The target is B9 domain-containing protein 1 from Hymenoptera.

Target sequence: MSIEGEFFLSITGSIEYAEFYDIDNAYCKYGFHFGPEWSVVAGIEEGLTQICKCSDDPRNLAVWNFPLEVTFKSTNPYGWPQLILSVYGLDVFGHDVIRGYGVCHLPLKIGHHEKRVSVYVPESSSMLQRFAAWLTGRRPELIDPTILATGGGRELTRMRVEGIVTVTFNVVLKDFFKLGYNNGDHQKK

Starting minibinder sequence: PYPYFDVYVDEDGVATVVYEVDEPTPEAVEADLNAALLMRLALGLPIDSEEELRRRTTIKFRPQ

Modelled complex:
């Protein structure tokens, strides 16, 4: 019963565990980024996992098993939602320290998916500040509007991989195919 | 040892990811695409679909 060409994307899943090279006492903040014609109609659009001490796990994993549940609606498949991960650890004084970021699009196809989301941190402190500013405001703050026009913000950046977060998704679409959109599922008979 | 890679986004919004490995794997390709996506988001250059991301990302592997 969509109104005027609406379709729904329903996600359940879990931020299951992470494999870090050199992070202990880690937790993960998650959120979603999506286009202007998308809105959340049910579930939780951001959250924080518990802190995990991976040195207590025999396989040296940070196990969270943190549930994801969110439902979106949209009139436009453009701006398909992306999962955004921010990984934090604790320093020796107990302060939260950002250790890296990950991102992936939510899967397009109906069914169960497992995504291994790499966690990256730029080695440049100025680029790290841009990542942090984007996540705080859900969009970049313009420091100087002319910098984009002059190309001054487009430099080579060295990225370090800090680890991998394993996330599972169960994808359900409603009224998506009724509107004539195609994600490949209708081609299987 | 932590792998590294370099990311560059040109003035047309095309990302180039340079990965310092000898043997690319499918997992490395997926990671390179998501690294490019993260870089674009930080620069205020969003990508609306996974298809667009693939179209606007060049992945290079540099041996050694």
């Amino acid at each position: 019963m969509s109104i005027e060409g609406e379709f729904f994307l329903s996600i359940t899943g879990s931020i299951e565990y992470a494999e870090f090279y050199d992070i202990d006492n880690a937790y993960c903040k998650y959120g979603f980024h999506f286009g202007p014609e998308w809105s959340v109609v049910a579930g939780i659009e951001e959250g924080l996992t518990q802190i995990c001490k991976c040195s207590d796990d025999p396989r040296n994993l940070a196990v969270w098993n943190f549930p994801l549940e969110v439902t979106f609606k949209s009139t436009n498949p453009y701006g398909w939602p992306q999962l955004i991960l921010s990984v934090y650890g604790l320093d020796v004084f107990g302060h939260d320290v950002i250790r890296g970021y990950g991102v992936c699009h939510l899967p397009l196809k109906i069914g169960h998916h497992e995504k291994r989301v790499s966690v990256y941190v730029p080695e440049s402190s100025s680029m790290l500040q841009r990542f942090a500013a984007w996540l705080t405001g859900r969009r970049p703050e313009l420091i100087d509007p002319t910098i984009l026009a002059t190309g001054g913000g487009r430099e080579l950046t060295r990225m370090r991989v800090e680890g991998i977060v394993t996330v599972t998704f169960n994808v359900v679409l409603k009224d998506f195919f009724k509107l004539g959109y195609n994600n490949g599922d209708h081609q299987k008979k | 040892p932590y792998p590294y890679f370099d990311v560059y986004v040109d003035e047309d919004g095309v990302a180039t990811v340079v990965y310092e490995v000898d043997e690319p794997t499918p997992e490395a390709v997926e990671a390179d695409l998501n690294a490019a996506l993260l870089m674009r988001l930080a620069l205020g250059l969003p990508i609306d679909s996974e298809e667009e991301l693939r179209r606007r990302t060049t992945i290079k592997f540099r041996p050694q």

All structures and binding effects described here are computed, not measured.

## Step 1: Tyr2

The binder's loop residue Tyr2 rests against target Tyr21, Asp22 and Arg160. What does mutating Tyr2 to Arg do?

Prediction: Affinity is about the same, so the starting design remains the parent, the best design so far. Arg2 forms salt bridges with target Asp22 and Glu162, but repulsion from nearby Arg160 may offset them.

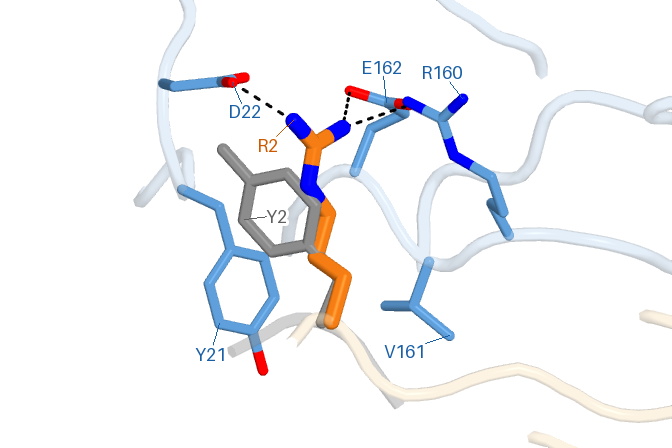
Tyr2 to Arg (old side chain gray, new orange), with target Tyr21, Asp22, Arg160 and Glu162 in blue. Throughout, dashed lines are the polar contacts of just the one model drawn; a bond that most other predictions lack is treated as absent in the text.

## Step 2: Tyr8 and Asp48

Tyr8, in the binder's first strand, touches target Arg154 and Leu156. Binder loop residue Asp48 lies against target Tyr78 and Gly79, with backbone hydrogen bonds to Gly79 and Trp80. How do Tyr8 to Val and Asp48 to Ile fare together?

Prediction: The pair is expected to help and is carried forward. Val8 keeps the contact with target Leu156, and the Ile48 backbone bonds to target His105. Binder Val9 and Glu11 gain backbone bonds to target Glu155 and Gly153. This longer pairing may outweigh bonds lost elsewhere, though neither mutation can be credited alone.

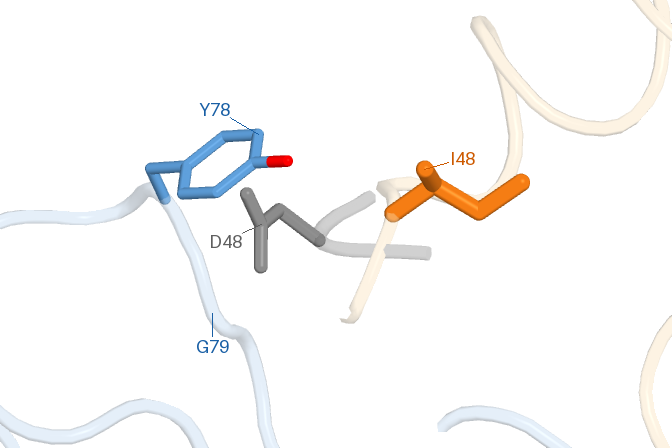
Asp48 to Ile, with target Tyr78 and Gly79.

## Step 3: Tyr2

In this parent, binder Tyr2 contacts target Val161 and Ile164. What does Tyr2 to Arg do here?

Prediction: Little change is expected, and the parent stays. The salt bridges to target Asp22 and Glu162 form again, perhaps countered this time by target Arg99.

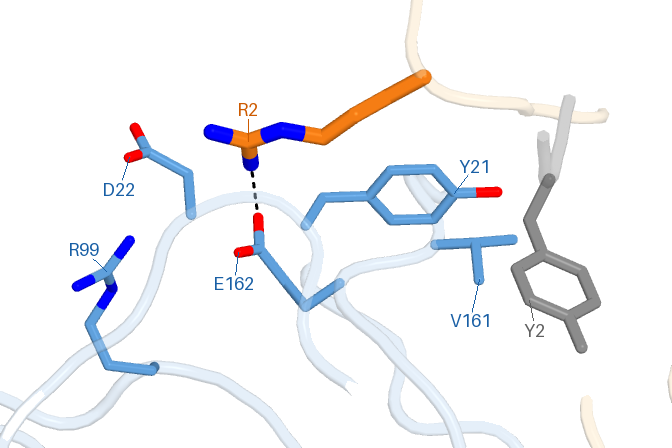
Tyr2 to Arg near target Asp22, Arg99 and Glu162, with the old binder overlaid on the new pose.

## Step 4: Phe5

Phe5, in the binder's first strand, touches target Tyr120, Met159 and Val161 and pairs with the Met159 backbone. What follows from Phe5 to Ala?

Prediction: Modelled affinity is higher, and this variant becomes the parent. Ala5 keeps the backbone bond. Binder Pro3 and Tyr19 gain hydrogen bonds to target Val161 and Tyr120, and binder Glu11 forms a salt bridge with target Arg154, although the backbone bonds of binder Val9 and Glu11 disappear. Removing the ring may let the strand settle more comfortably.

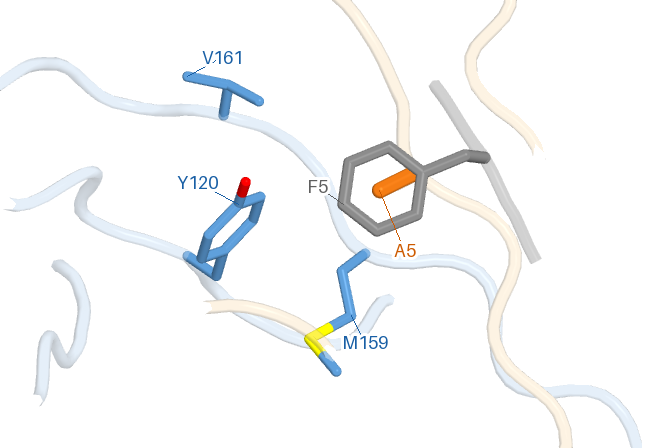
Phe5 to Ala, with target Tyr120, Met159 and Val161.

## Step 5: Tyr2

Binder Tyr2 now only grazes target Val161. How does Tyr2 to Arg fare in this setting?

Prediction: It is expected to help, and is kept. Arg2 touches target Tyr21, Arg160 and Val161 and bridges to Asp22 and Glu162. Those bridges also formed in steps 1 and 3, so the difference may be that this tyrosine had little contact to give up.

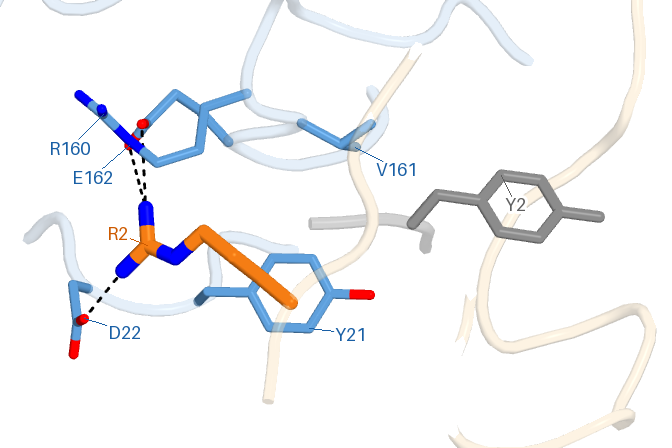
Tyr2 to Arg near target Asp22, Arg160 and Glu162, with the old binder overlaid on the new pose.

## Step 6: Tyr4, Met39 and Leu53

Binder strand residue Tyr4 contacts target Glu123, Arg158 and Arg160. In the binder's helices, Met39 meets target Met127, Phe131 and Thr157, and Leu53 brushes target His105. What happens with Tyr4 to Asp, Met39 to His and Leu53 to Asp?

Prediction: Computed affinity is far lower, and the parent stays. The variant cannot be placed reliably on the target, so its contacts offer no explanation. Losing nonpolar surface could disturb the interface, the binder's fold or both.

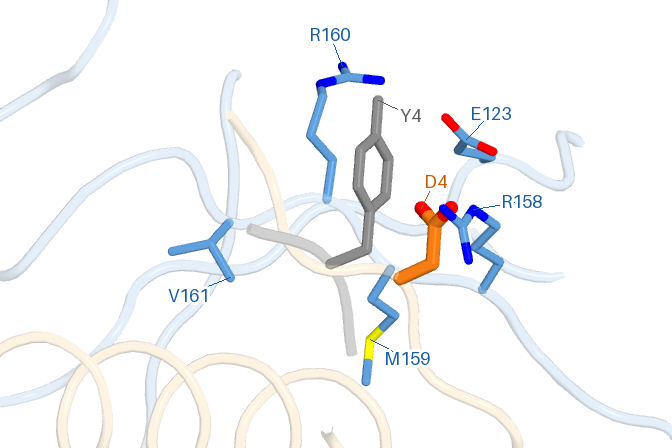
Tyr4 to Asp, overlaid on the parent's pose, with target Glu123, Arg158 and Arg160.

## Step 7: Asp10, Asn34 and Ala42

Binder strand residue Asp10 grazes target Arg154. In the binder's first helix, Asn34 skims a target patch including Val103 and Tyr120, and Ala42 touches target Phe131. What about Asp10 to Trp, Asn34 to Val and Ala42 to Met?

Prediction: The combination is expected to hurt and is dropped. Trp10 lies against target Arg154, Val34 against target Tyr120, and Met42 against target Met127 and Phe131. However, binder Glu11 loses its salt bridge to target Arg154, which may be part of the cost.

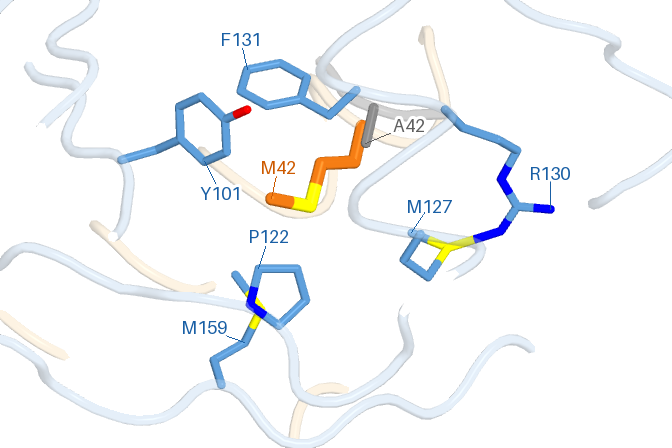
Ala42 to Met, with target Met127, Arg130 and Phe131.

## Step 8: Asn34

Binder Asn34 lightly contacts target Val103, Cys104, Arg116, Val117, Ser118 and Tyr120. What does lengthening it, Asn34 to Gln, do?

Prediction: Affinity holds roughly level, and Asn34 stays. Gln34 hydrogen-bonds to the backbone of target Arg116 and Ser118, but packing lost at binder Tyr4, Ala5 and Leu37 may cancel the benefit.

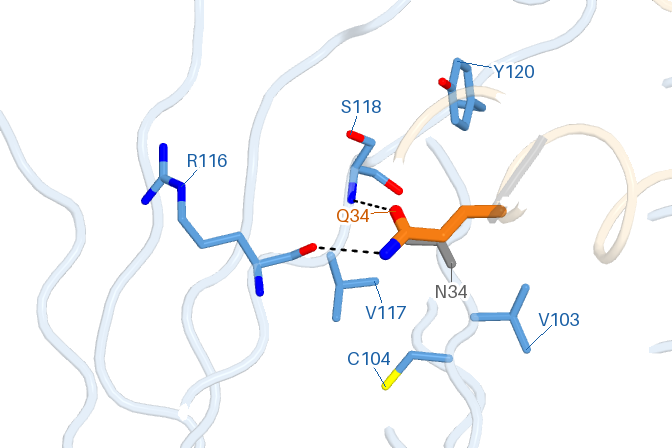
Asn34 to Gln, with target Arg116, Val117, Ser118 and Tyr120.

## Step 9: Val7, Val8 and Leu37

In the binder's strand, Val7 pairs with target Thr157 and touches Met159, while Val8 contacts target Arg154. Binder helix residue Leu37 sits against target Gln82, Val103, Cys104 and His105. How do Val7 to Phe, Val8 to Glu and Leu37 to Ile fare?

Prediction: They are expected to hurt greatly, so the parent is retained. Phe7 preserves its position's contacts, but Glu8 only grazes target Glu155, and Ile37 loses target Gln82 and Cys104. Binder Tyr4 and Ala5 also lose contacts, suggesting a looser fit along both strand and helix.

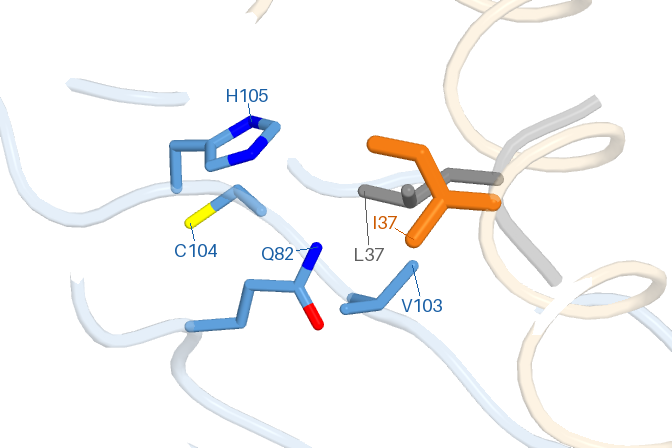
Leu37 to Ile, with target Gln82, Val103, Cys104 and His105.

## Step 10: Met39

Binder helix residue Met39 rests against target Met127, Phe131 and Thr157. What comes of introducing a charge with Met39 to Glu?

Prediction: The mutation is about neutral and is not kept. Glu39 hydrogen-bonds to target Thr157, which may compensate for the lost nonpolar packing.

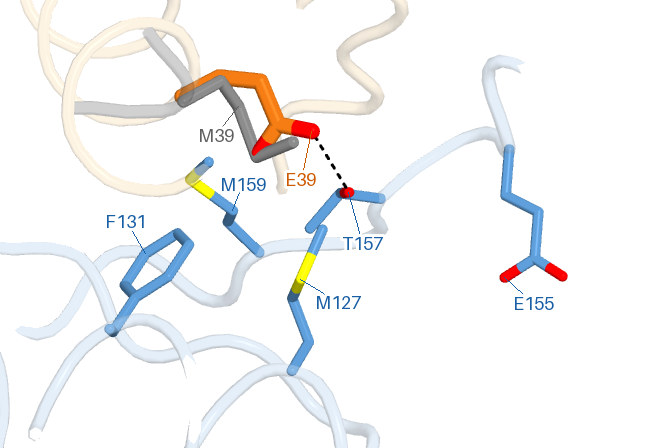
Met39 to Glu, with target Met127, Phe131 and Thr157.

## Step 11: Arg2, Ala5 and Ala35

Binder Arg2 bridges to target Asp22 and Glu162, while the binder's strand residue Ala5 and helix residue Ala35 both touch target Tyr120. What results from Arg2 to Gln, Ala5 to Gly and Ala35 to Tyr?

Prediction: Much lower affinity is expected, and the parent stays. The binder shifts, leaving Gln2 and Gly5 without lasting contacts. Tyr35 meets target Tyr120 and Met159 and bonds to the Thr157 backbone. Lost charge, a more flexible strand and added bulk could each contribute.

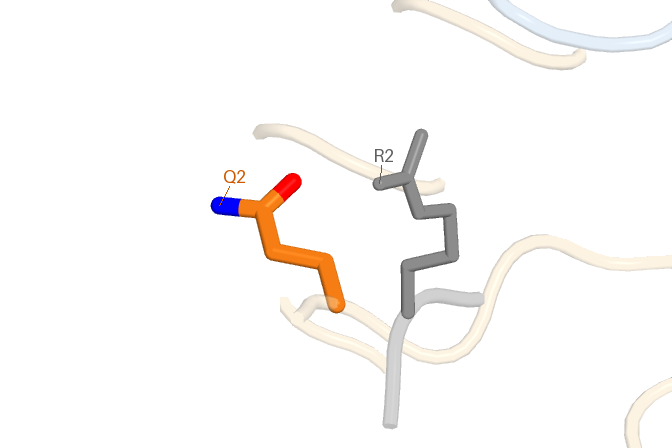
Arg2 to Gln, with the old binder overlaid on the new pose and no target residue near enough to draw.

## Step 12: Asp32, Asn34 and Ala42

Along the binder's first helix, Asp32 grazes target Tyr120, Asn34 skims the patch around target Val117, and Ala42 touches target Phe131. What do Asp32 to Ala, Asn34 to Glu and Ala42 to Val do?

Prediction: Computed affinity is higher, making this the new parent. Ala32 still makes little contact. Glu34 rests on target Val117 and bonds to the Ser118 backbone, Val42 adds contact with target Arg130, and the backbone of binder Leu41 bonds to target Trp134. The helix may be better seated, but this step cannot separate the mutations.

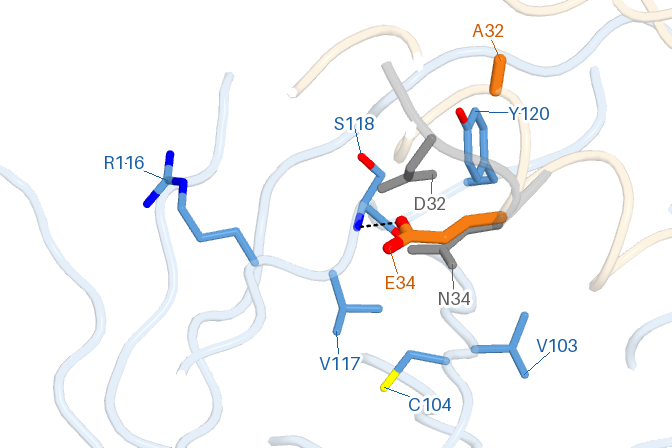
Asn34 to Glu and Asp32 to Ala, with target Val117, Ser118 and Tyr120.

## Step 13: Val42

Binder Val42 touches target Arg130 and Phe131. What happens on reverting Val42 to Ala?

Prediction: Affinity scarcely moves, and Val42 stays. Ala42 keeps only the contact with target Phe131. This suggests that the previous gain owes more to binder position 32, position 34 or both.

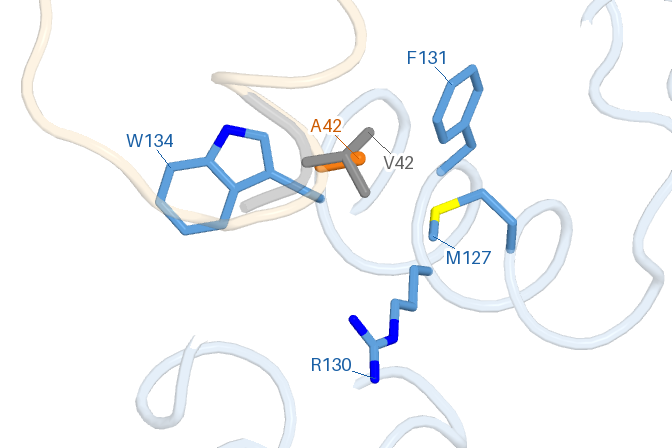
Val42 to Ala, with target Arg130, Phe131 and Trp134.

## Step 14: Leu41

Binder helix residue Leu41 nestles against target His33, Val103 and Trp134. How does Leu41 to Tyr fare?

Prediction: Similar affinity is expected, so the parent stands. Tyr41 trades target Val103 for Ile84 and Leu135 and keeps the backbone bond to Trp134. The site seems to accommodate a ring without rewarding it.

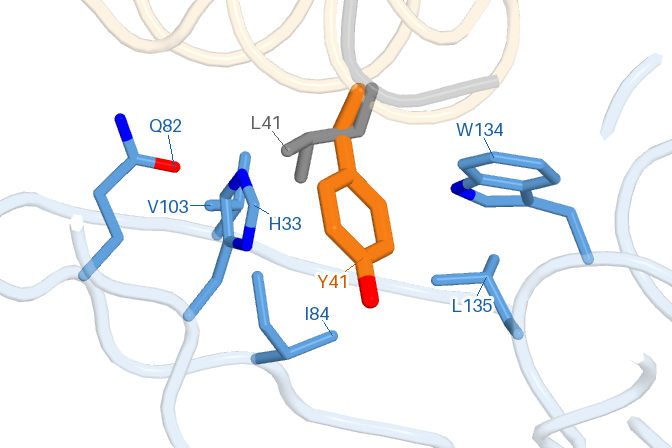
Leu41 to Tyr, with target His33, Ile84, Trp134 and Leu135.

## Step 15: Leu41

With binder Leu41 still against target His33, Val103 and Trp134, what does Leu41 to Phe do?

Prediction: Modelled affinity is essentially unchanged, and leucine stays. Phe41 touches target His33, Ile84 and Leu135 but loses the bond to Trp134, so gains and losses may balance.

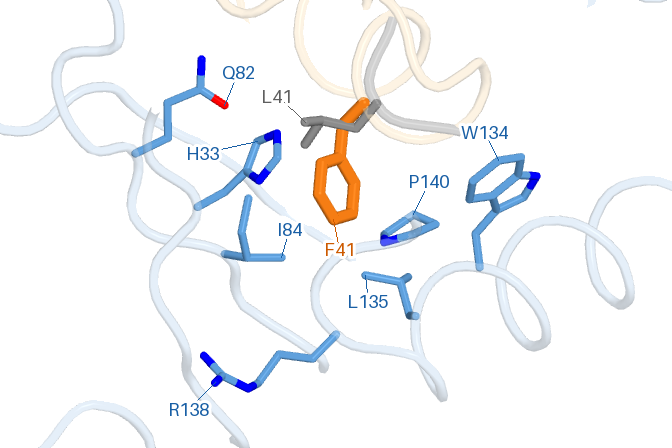
Leu41 to Phe, with target His33, Ile84, Trp134 and Leu135.

## What this target wants

The best design overall comes from step 12, with far higher predicted affinity than the start. It carries Tyr2 to Arg, Phe5 to Ala, Tyr8 to Val, Asp32 to Ala, Asn34 to Glu, Ala42 to Val and Asp48 to Ile.

Final sequence: PRPYADVVVDEDGVATVVYEVDEPTPEAVEAALEAALLMRLVLGLPIISEEELRRRTTIKFRPQ

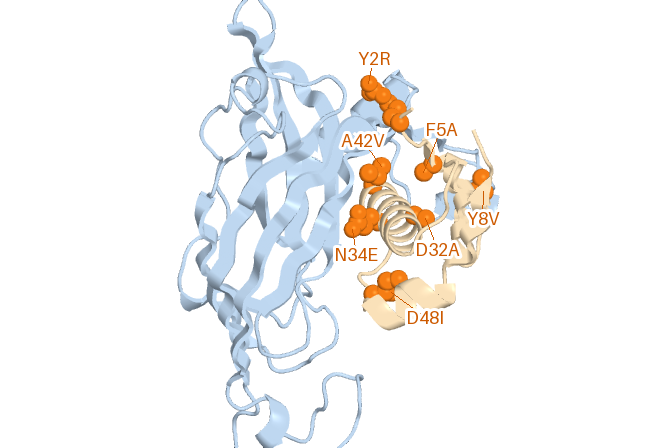
The final complex, with the target pale blue, the binder pale orange and side chains that differ from the start as orange spheres.

The predictions favor a binder that pairs its backbone at positions 3, 5 and 7 with target Val161, Met159 and Thr157. They prefer small alanine to phenylalanine at binder position 5 and, once that is present, arginine at 2 facing target Asp22 and Glu162. Binder Tyr4 lies against target Arg158 and Arg160, while binder Asp6 and Glu20, never varied, complement the charge of Arg158.

On the binder's helix, the favored design sets nonpolar Ala35, Leu37, Leu38 and Leu41 against the target surface around Val103, Tyr120, Phe131 and Trp134, with Glu34 reaching the target backbone. Binder Val8, Ala32, Glu34 and Ile48 are supported only in combination. Position 39 tolerates methionine or glutamate, 41 leucine, tyrosine or phenylalanine, and 42 alanine or valine.

The predictions argue against combinations that strip contacts from binder positions 2 to 5, loosen Leu37 or add bulk at 35, although no single mutation was isolated as the cause of those losses.